Scientist: The target is the small subunit of a bacterial NAD(P)H nitrite reductase.

Its sequence is: MNKGLMINLGPMNQVAVGHGFCFIVKESEIAVFRTRDGNLYAIENKCPHLQGPLADGIIGEGKVVCPLHGHKFDLESGEGSEDGECVKTFNVWEDHNNIMLEYS

The starting minibinder, 79 residues long, is: MKVKARVIIFRTDKDGEPIHLDELEIEDITIEIDENDSKEIILEKVKKKVGKKNQGLNVSMKREDGKMLILKSKEPPEN

The predicted pose of the binder on its target:
């Protein structure tokens, strides 16, 4: 059984509160978001609709809005507002002021 | 040069957080951009074109290399 690879993405301040940042992890684009309520979320960066960069989207109400066509994705579950659209989520957490990611 | 831009217009609370995401507006506009325009200048051109007051904007346009440029009126501090 494969366990995910634990990766230290570096200091929390790389991701501004209320915003996202795109990290390249093993050639994958992963969007990490930092919400105002103090939570971290990680999802694949490319929107399944037309590959819009989700890290550049606005976030609010627990969702990110793709900048291309406004498709929304739940940051916790990855579920999209459109039927059949979802994004992969990743476990992410803060450890000693660093962002830790479980890459699988 | 003339560039097509897609503008997502959103409401914000008093702290600048996007709210009422079911009520987003999306407009497609064409704006004149000079090669040396800063992000701030481009955002001002967009604001004048869409005519929205005190709302948040997320502006998408293609760069000359075909990659997307995304600008937000509520951007984080420069890193």
């Amino acid at each position: 059984m494969n366990k995910g690879l634990m990766i230290n993405l570096g200091p929390m301040n790389q991701v501004a509160v209320g915003h996202g940042f795109c990290f390249i992890v093993k050639e994958s684009e992963i969007a990490v978001f930092r919400t105002r309520d103090g939570n971290l979320y990680a999802i694949e960066n490319k929107c399944p609709h037309l590959q819009g960069p989700l890290a550049d989207g606005i976030i609010g109400e627990g969702k990110v809005v793709c900048p291309l066509h406004g498709h929304k994705f739940d940051l916790e579950s990855g579920e999209g507002s459109e039927d059949g659209e979802c994004v992969k989520t990743f476990n992410v957490w803060e450890d000693h002021n660093n962002i830790m990611l479980e890459y699988s | 040069m003339k560039v097509k831009a897609r503008v997502i217009i959103f409401r914000t609370d008093k702290d600048g957080e996007p709210i009422h995401l079911d009520e987003l507006e999306i407009e497609d506009i064409t704006i004149e951009i000079d090669e040396n325009d800063s992000k701030e200048i481009i955002l001002e051109k967009v604001k004048k074109k869409v005519g929205k007051k005190n709302q948040g904007l997320n502006v998408s346009m293609k760069r000359e290399d075909g990659k997307m440029l995304i600008l937000k009126s509520k951007e984080p501090p420069e890193n």

Where is the site?

Colleague: Mostly along target residues 53 to 72, where nonpolar Ile58, Val65 and Pro67 lie among charged Asp56, Glu61 and Lys72, with target Arg36 contributing from another loop. The binder meets them with its strands and a loop spanning Asp15 to Leu24. Every structure and outcome here comes from computation, not experiment.

Scientist: Each step mutates the baseline, the best design so far. Where does the L21D, N58I variant land relative to the start?

Colleague: Below it, by prediction. Binder Leu21, in the loop, lies against target Gly60, Glu61, Val65 and Lys72, while binder Asn58, on the third strand, hydrogen-bonds to the target's Asp56 backbone. The variant cannot be placed reliably, so its contacts are unknown. Putting a charge in leucine's place may be costly, but either mutation could be responsible.

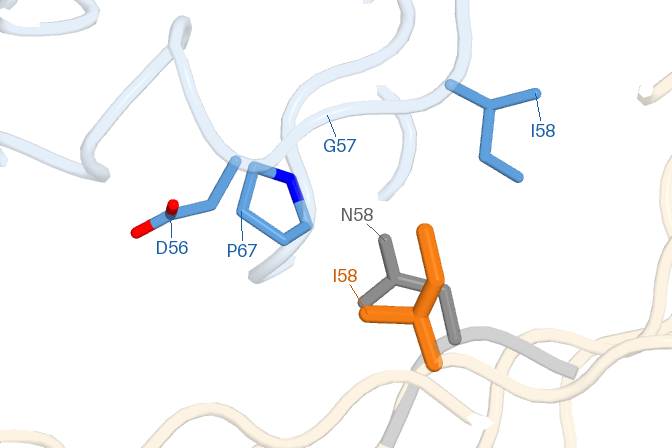
N58I is shown near target Asp56, Ile58 and Pro67, with the old side chain gray, the new one orange and target residues blue. Dashes in these pictures mark polar contacts in a single prediction; the description keeps to bonds found in a majority of the models.

Scientist: Is the R6V, E17D variant predicted to bind less well than the baseline?

Colleague: No, better, and both mutations carry forward. On the binder's first strand, Val6 gives up arginine's hydrogen bonds to target His69 and the Leu68 backbone. In the loop, the shorter Asp17 keeps the salt bridge to target Arg36, and elsewhere binder Met68 gains contact with target Leu68. These changes don't clearly explain the gain.

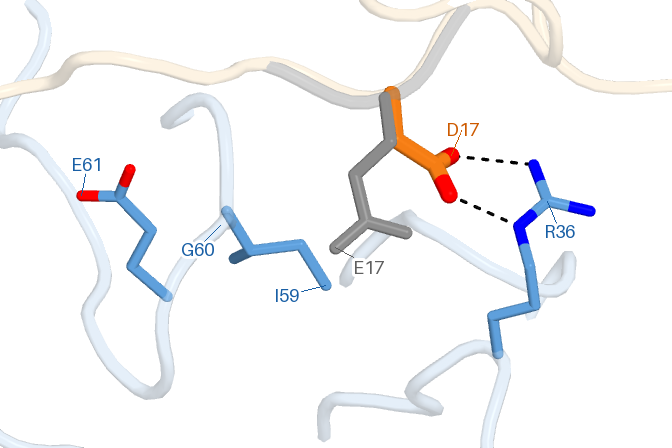
E17D is shown with target Arg36, Ile59, Gly60 and Glu61.

Scientist: Is combining V6R, H20P, L21F and N58L harmful or helpful to the complex?

Colleague: Harmful, in the prediction. Binder Arg6 regains its hydrogen bonds, and Phe21 spreads onto target Lys63 and Val65. But binder Pro20 loses histidine's backbone hydrogen bond to target Glu61, and Leu58 trades the bond to target Asp56 for nonpolar contact. Those losses may outweigh the extra packing.

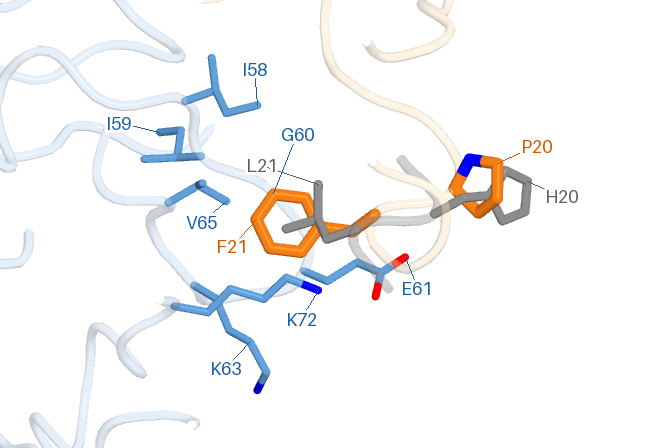
L21F and H20P are shown with target Gly60, Glu61, Lys63, Val65 and Lys72.

Scientist: Where does a variant with V6R, Q55K, N58S and K74L land?

Colleague: Above the baseline in predicted binding, so all four are kept. Binder Arg6 again bonds to target Leu68 and His69, Ser58 only grazes the target, and Lys55 makes no lasting contact. Leu74 removes a binder loop lysine from near target Arg36, plausibly easing repulsion between positive charges. The binder's Lys72 also settles against target Ile58. No single mutation can take the credit.

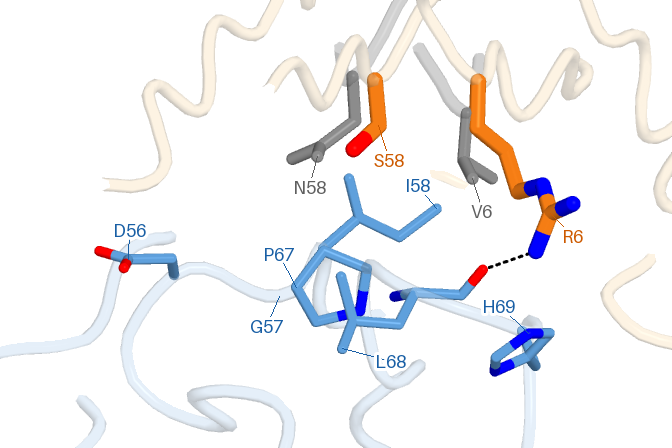
N58S and V6R are shown with target Asp56, Ile58, Pro67, Leu68 and His69.

Scientist: Does the L24M variant bind less well than that baseline?

Colleague: No, it is predicted to bind better and becomes the baseline. Leucine at this loop position rests only on target Val65. Methionine keeps that contact and reaches target Gly70 and Lys72, although binder Leu21 loses a backbone hydrogen bond to that lysine. A longer, flexible, unbranched side chain seems to follow this surface more closely.

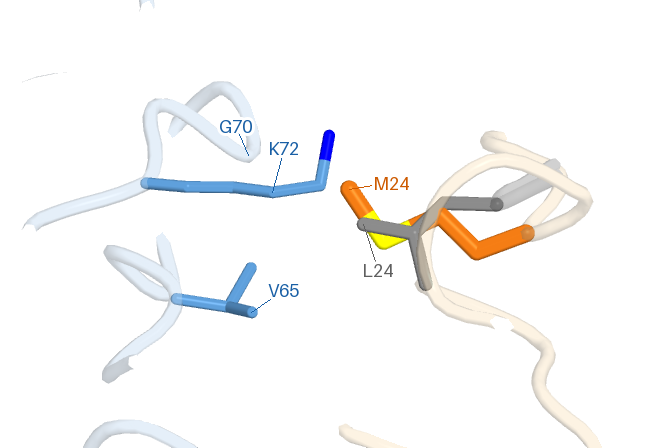
L24M is shown with target Val65, Gly70 and Lys72.

Scientist: Are D22P, S60K, I70R and L74D together harmful or helpful?

Colleague: Very harmful, by prediction. In the baseline, binder Ser60 hydrogen-bonds to the target's Pro67 backbone, and binder Ile70, on the fourth strand, sits against target Pro53, Asp56 and Pro67. Long, charged replacements may not fit there, but the variant has no dependable pose to confirm that, and the two loop mutations could also matter.

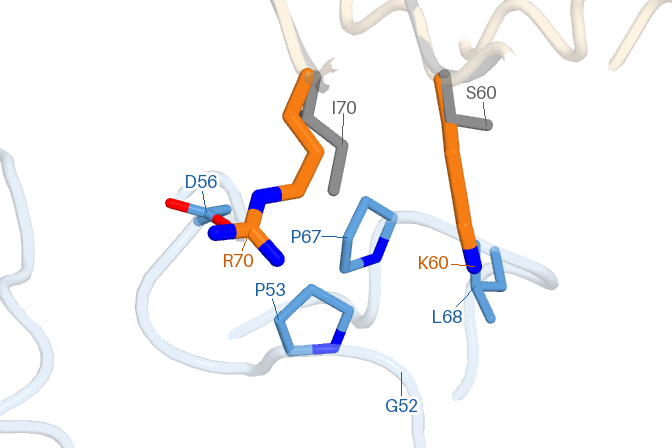
I70R and S60K are shown near target Pro53, Asp56 and Pro67, with the variant laid onto the earlier design's pose.

Scientist: Where does M24D land relative to the baseline?

Colleague: Below it, as modelled. Binder Asp24 forms a salt bridge with target Lys72 but gives up methionine's packing across Val65, Gly70 and Lys72. Pairing with the lysine's charge apparently does not repay the loss of nonpolar cover, perhaps because aspartate must also shed some water.

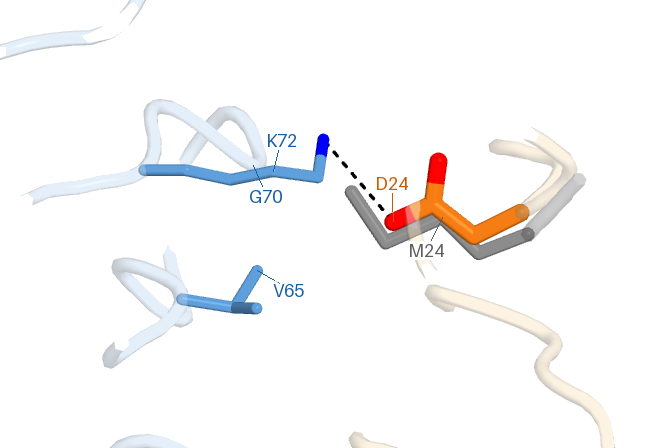
M24D is shown with target Val65, Gly70 and Lys72.

Scientist: Does the H20P, I70L variant bind less well?

Colleague: Yes, its predicted binding is far weaker. Binder Leu70 touches the same target residues as isoleucine. Pro20 loses the backbone hydrogen bond to target Glu61, binder Met24 slips off target Gly70 and Lys72, and binder Lys72 loses a bond to the target's Asp56 backbone. Proline restricts the backbone and lacks an amide hydrogen, so it may disturb the loop, though its effect is not isolated.

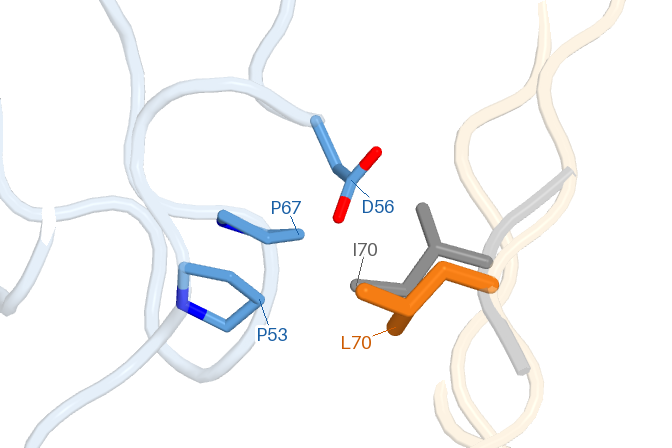
I70L is shown with target Pro53, Asp56 and Pro67.

Scientist: Is I9F harmful or helpful?

Colleague: The prediction is strongly harmful. Neither residue at this first-strand position makes sustained contact with the target, yet binder Met24 loses target Gly70 and Lys72. The larger ring might shift the binder's own packing, but direct contacts offer no explanation.

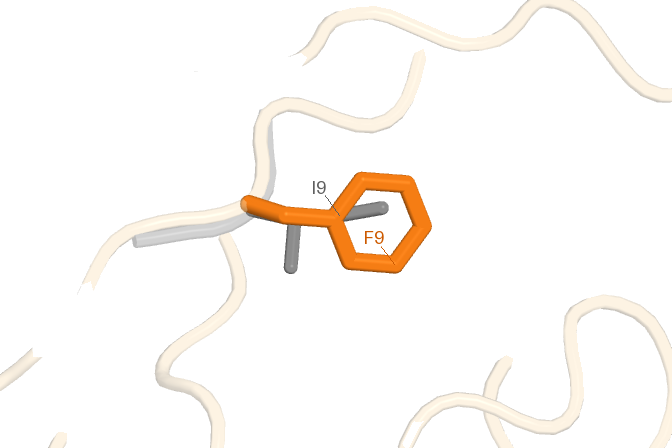
I9F is shown with no target residue close enough to be drawn.

Scientist: Where do F10N, D17E, I70V and K72A together land?

Colleague: Far below the baseline, by prediction, and with no trustworthy pose. In the baseline, binder Phe10 and Lys72 both cover target Ile58, that lysine bonds to the target's Asp56 backbone, and binder Ile70 meets target Pro53 and Pro67. Shrinking all three strand residues probably strips away support, though their shares cannot be separated.

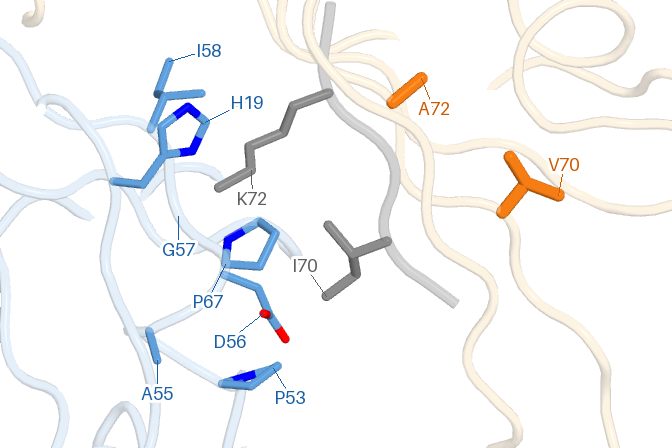
K72A and I70V are shown near target Pro53, Asp56, Ile58 and Pro67, with the variant laid onto the earlier design's pose.

Scientist: Does the P18L, H20Y variant bind less well than the baseline?

Colleague: Yes, much less well in the model. Binder Pro18 nestles against target Ile58 and Ile59, whereas Leu18 makes a backbone hydrogen bond to Ile59 instead. Binder Tyr20 keeps its backbone bond to target Glu61, but neighboring Leu21 loses its own, along with its contact on target Gly60. Proline may help hold this loop in shape.

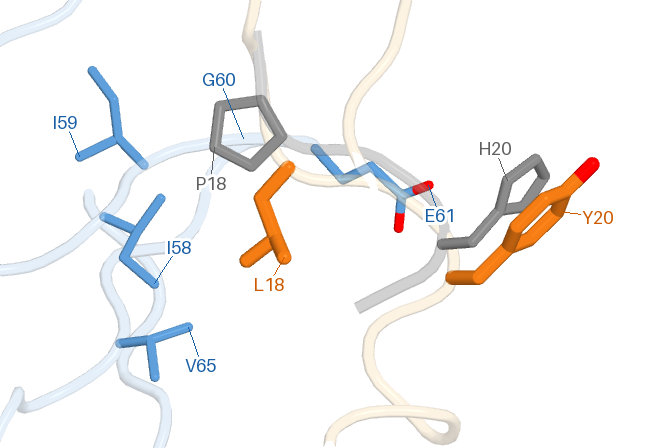
P18L and H20Y are shown with target Ile58, Ile59, Gly60 and Glu61.

Scientist: Is the set D17E, M24L, S58L and E64F harmful or helpful?

Colleague: Neither; it is predicted to be roughly neutral, and the baseline stays. Binder Glu17 keeps the salt bridge to target Arg36, and Phe64 has no stable target contact. Binder Leu24 retreats to target Val65 alone, while Leu58 gains packing on target Gly57, Ile58 and Pro67. Gains and losses may cancel.

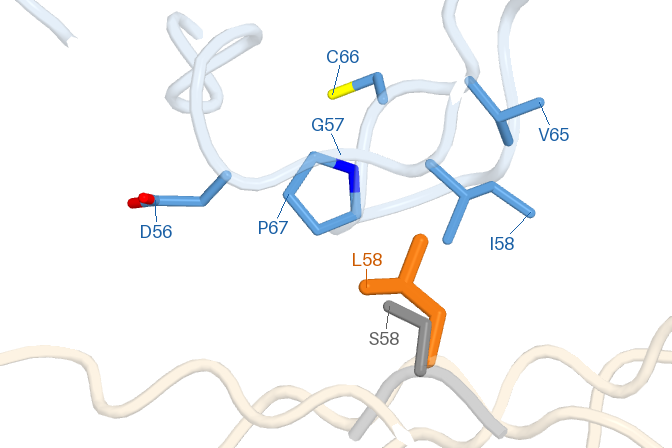
S58L is shown with target Gly57, Ile58 and Pro67.

Scientist: Where does the R6Q, D17Y, D22W, M24Y variant land?

Colleague: Far lower in predicted binding. Binder Gln6 lacks arginine's hydrogen bonds, and Tyr17 touches target Arg36 without pairing with its charge. Binder Tyr24 bonds to the target's Gly70 backbone but leaves Val65. New contacts, including binder Trp22 on target Glu61 and a salt bridge from binder Asp13 to Arg36, apparently don't compensate.

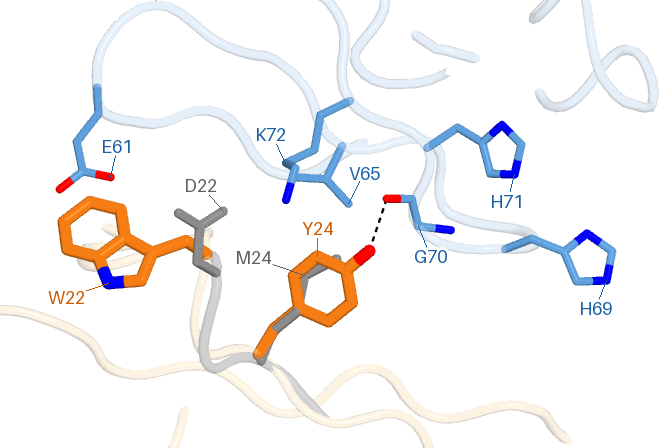
M24Y and D22W are shown with target Glu61, Val65, Gly70 and Lys72.

Scientist: Does the L21A, M24F variant bind less well?

Colleague: Yes, it is expected to bind far less well. Binder Ala21 merely brushes the target, without leucine's packing or its backbone bond to target Glu61. Phe24 retains only target Gly70, and binder Ser60 loses its bond to target Pro67. Both replacements are nonpolar, which suggests that size and shape matter here too.

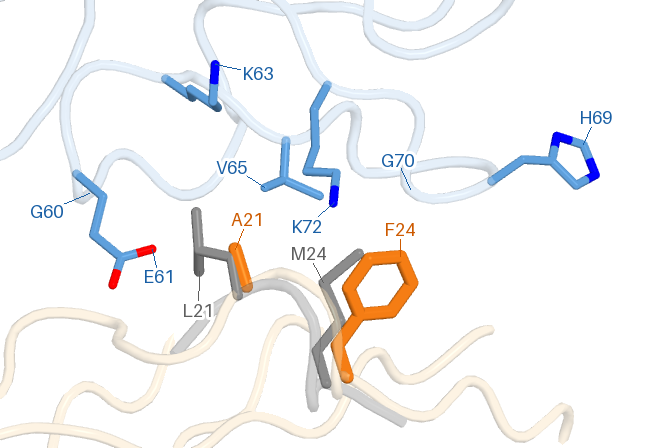
L21A and M24F are shown with target Gly60, Glu61, Val65, Gly70 and Lys72.

Scientist: Is L21H alone harmful or helpful?

Colleague: Very harmful, as computed. Binder His21 hydrogen-bonds to target Glu61, but leucine's backbone bond and its packing on target Gly60 and Lys72 disappear. Binder Met24 also comes away from target Gly70 and Lys72. Leucine seems to seat this stretch of loop in a way the polar ring cannot.

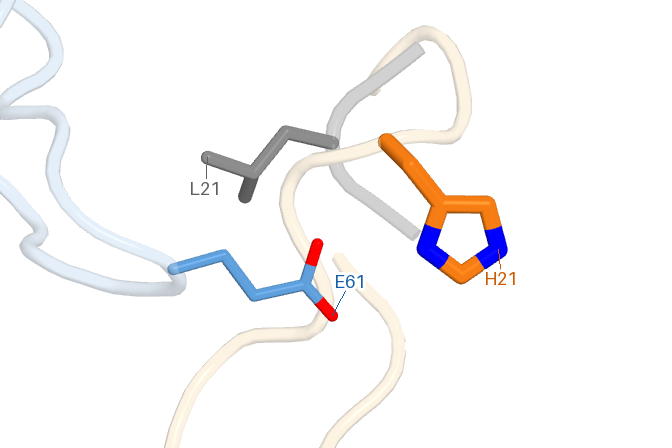
L21H is shown near target Glu61, with the old binder laid onto the new pose.

Scientist: Where does S58L with L74K land?

Colleague: Below the baseline, in the prediction. Binder Leu58 adds packing on target Ile58 and Pro67. Lys74 bonds to the target's Gly18 backbone but returns a positive charge near target Arg36. Since S58L also appears in the neutral step, repulsion is a reasonable suspect, though unproven.

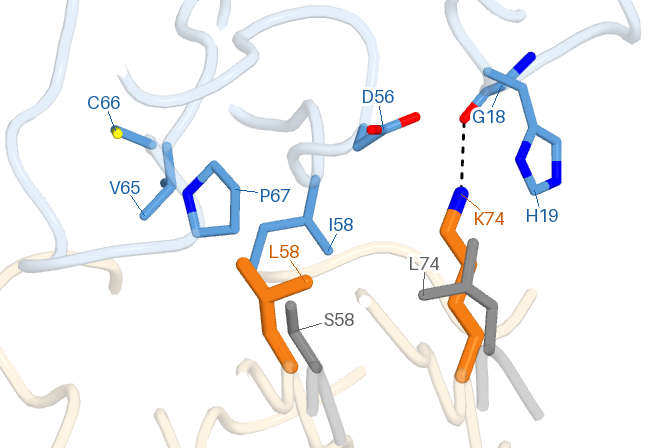
S58L and L74K are shown with target Gly18, His19, Ile58 and Pro67.

Scientist: Does the R6F, L21Y variant bind less well than the baseline?

Colleague: Yes, modelled binding is much weaker. Binder Phe6 leans on target Leu68 and His69 but cannot make arginine's hydrogen bonds. Tyr21 covers more of the target and bonds to its Gly60 backbone, yet loses the backbone bond to Glu61. Broader aromatic contact seems a poor exchange for those bonds.

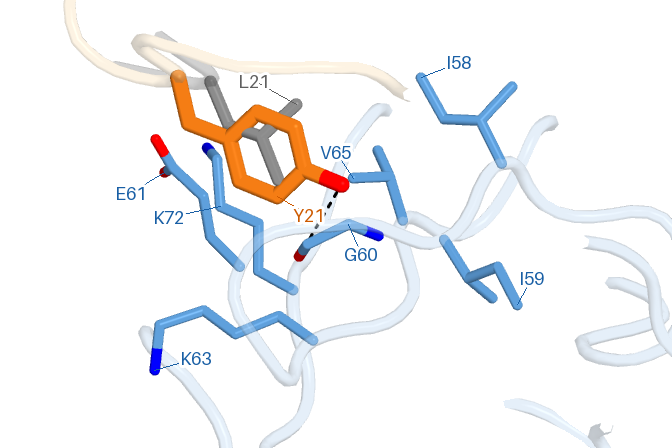
L21Y is shown with target Gly60, Glu61, Lys63, Val65 and Lys72.

Scientist: Which design is best overall?

Colleague: The baseline reached with L24M, which also carries E17D, Q55K, N58S and K74L. It is predicted to bind far better than the start, with a confidently modelled interface.

Its sequence is: MKVKARVIIFRTDKDGDPIHLDEMEIEDITIEIDENDSKEIILEKVKKKVGKKNKGLSVSMKREDGKMLILKSLEPPEN

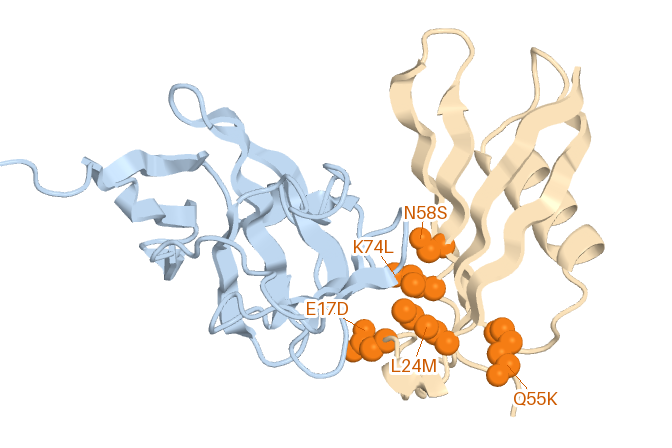
The whole final complex is shown with the target pale blue, the binder pale orange and side chains that differ from the start as orange spheres.

Scientist: So what does this target want from a binder?

Colleague: In the binder's loop, the predictions favor an acidic residue at 17 for target Arg36, proline at 18 against target Ile58 and Ile59, and backbone hydrogen bonds from 20 and 21 to target Glu61. Single mutations give the clearest support to binder Leu21, on target Gly60 and Lys72, and binder Met24, across target Val65, Gly70 and Lys72.

On the binder's strands, they favor Arg6, Ser60 and Lys72 for hydrogen bonds to the target backbone, with nonpolar Ile8, Phe10 and Ile70 covering target Pro67, Ile58 and Pro53. That advice rests on contacts and combined mutations, so it is less certain.

They disfavor histidine at binder position 21, aspartate at 24 and phenylalanine at 9. More tentatively, avoid proline at 20, positive charge at 74, and tiny, charged or aromatic replacements for Leu21. An added polar contact is not expected to pay if it costs the loop its packing.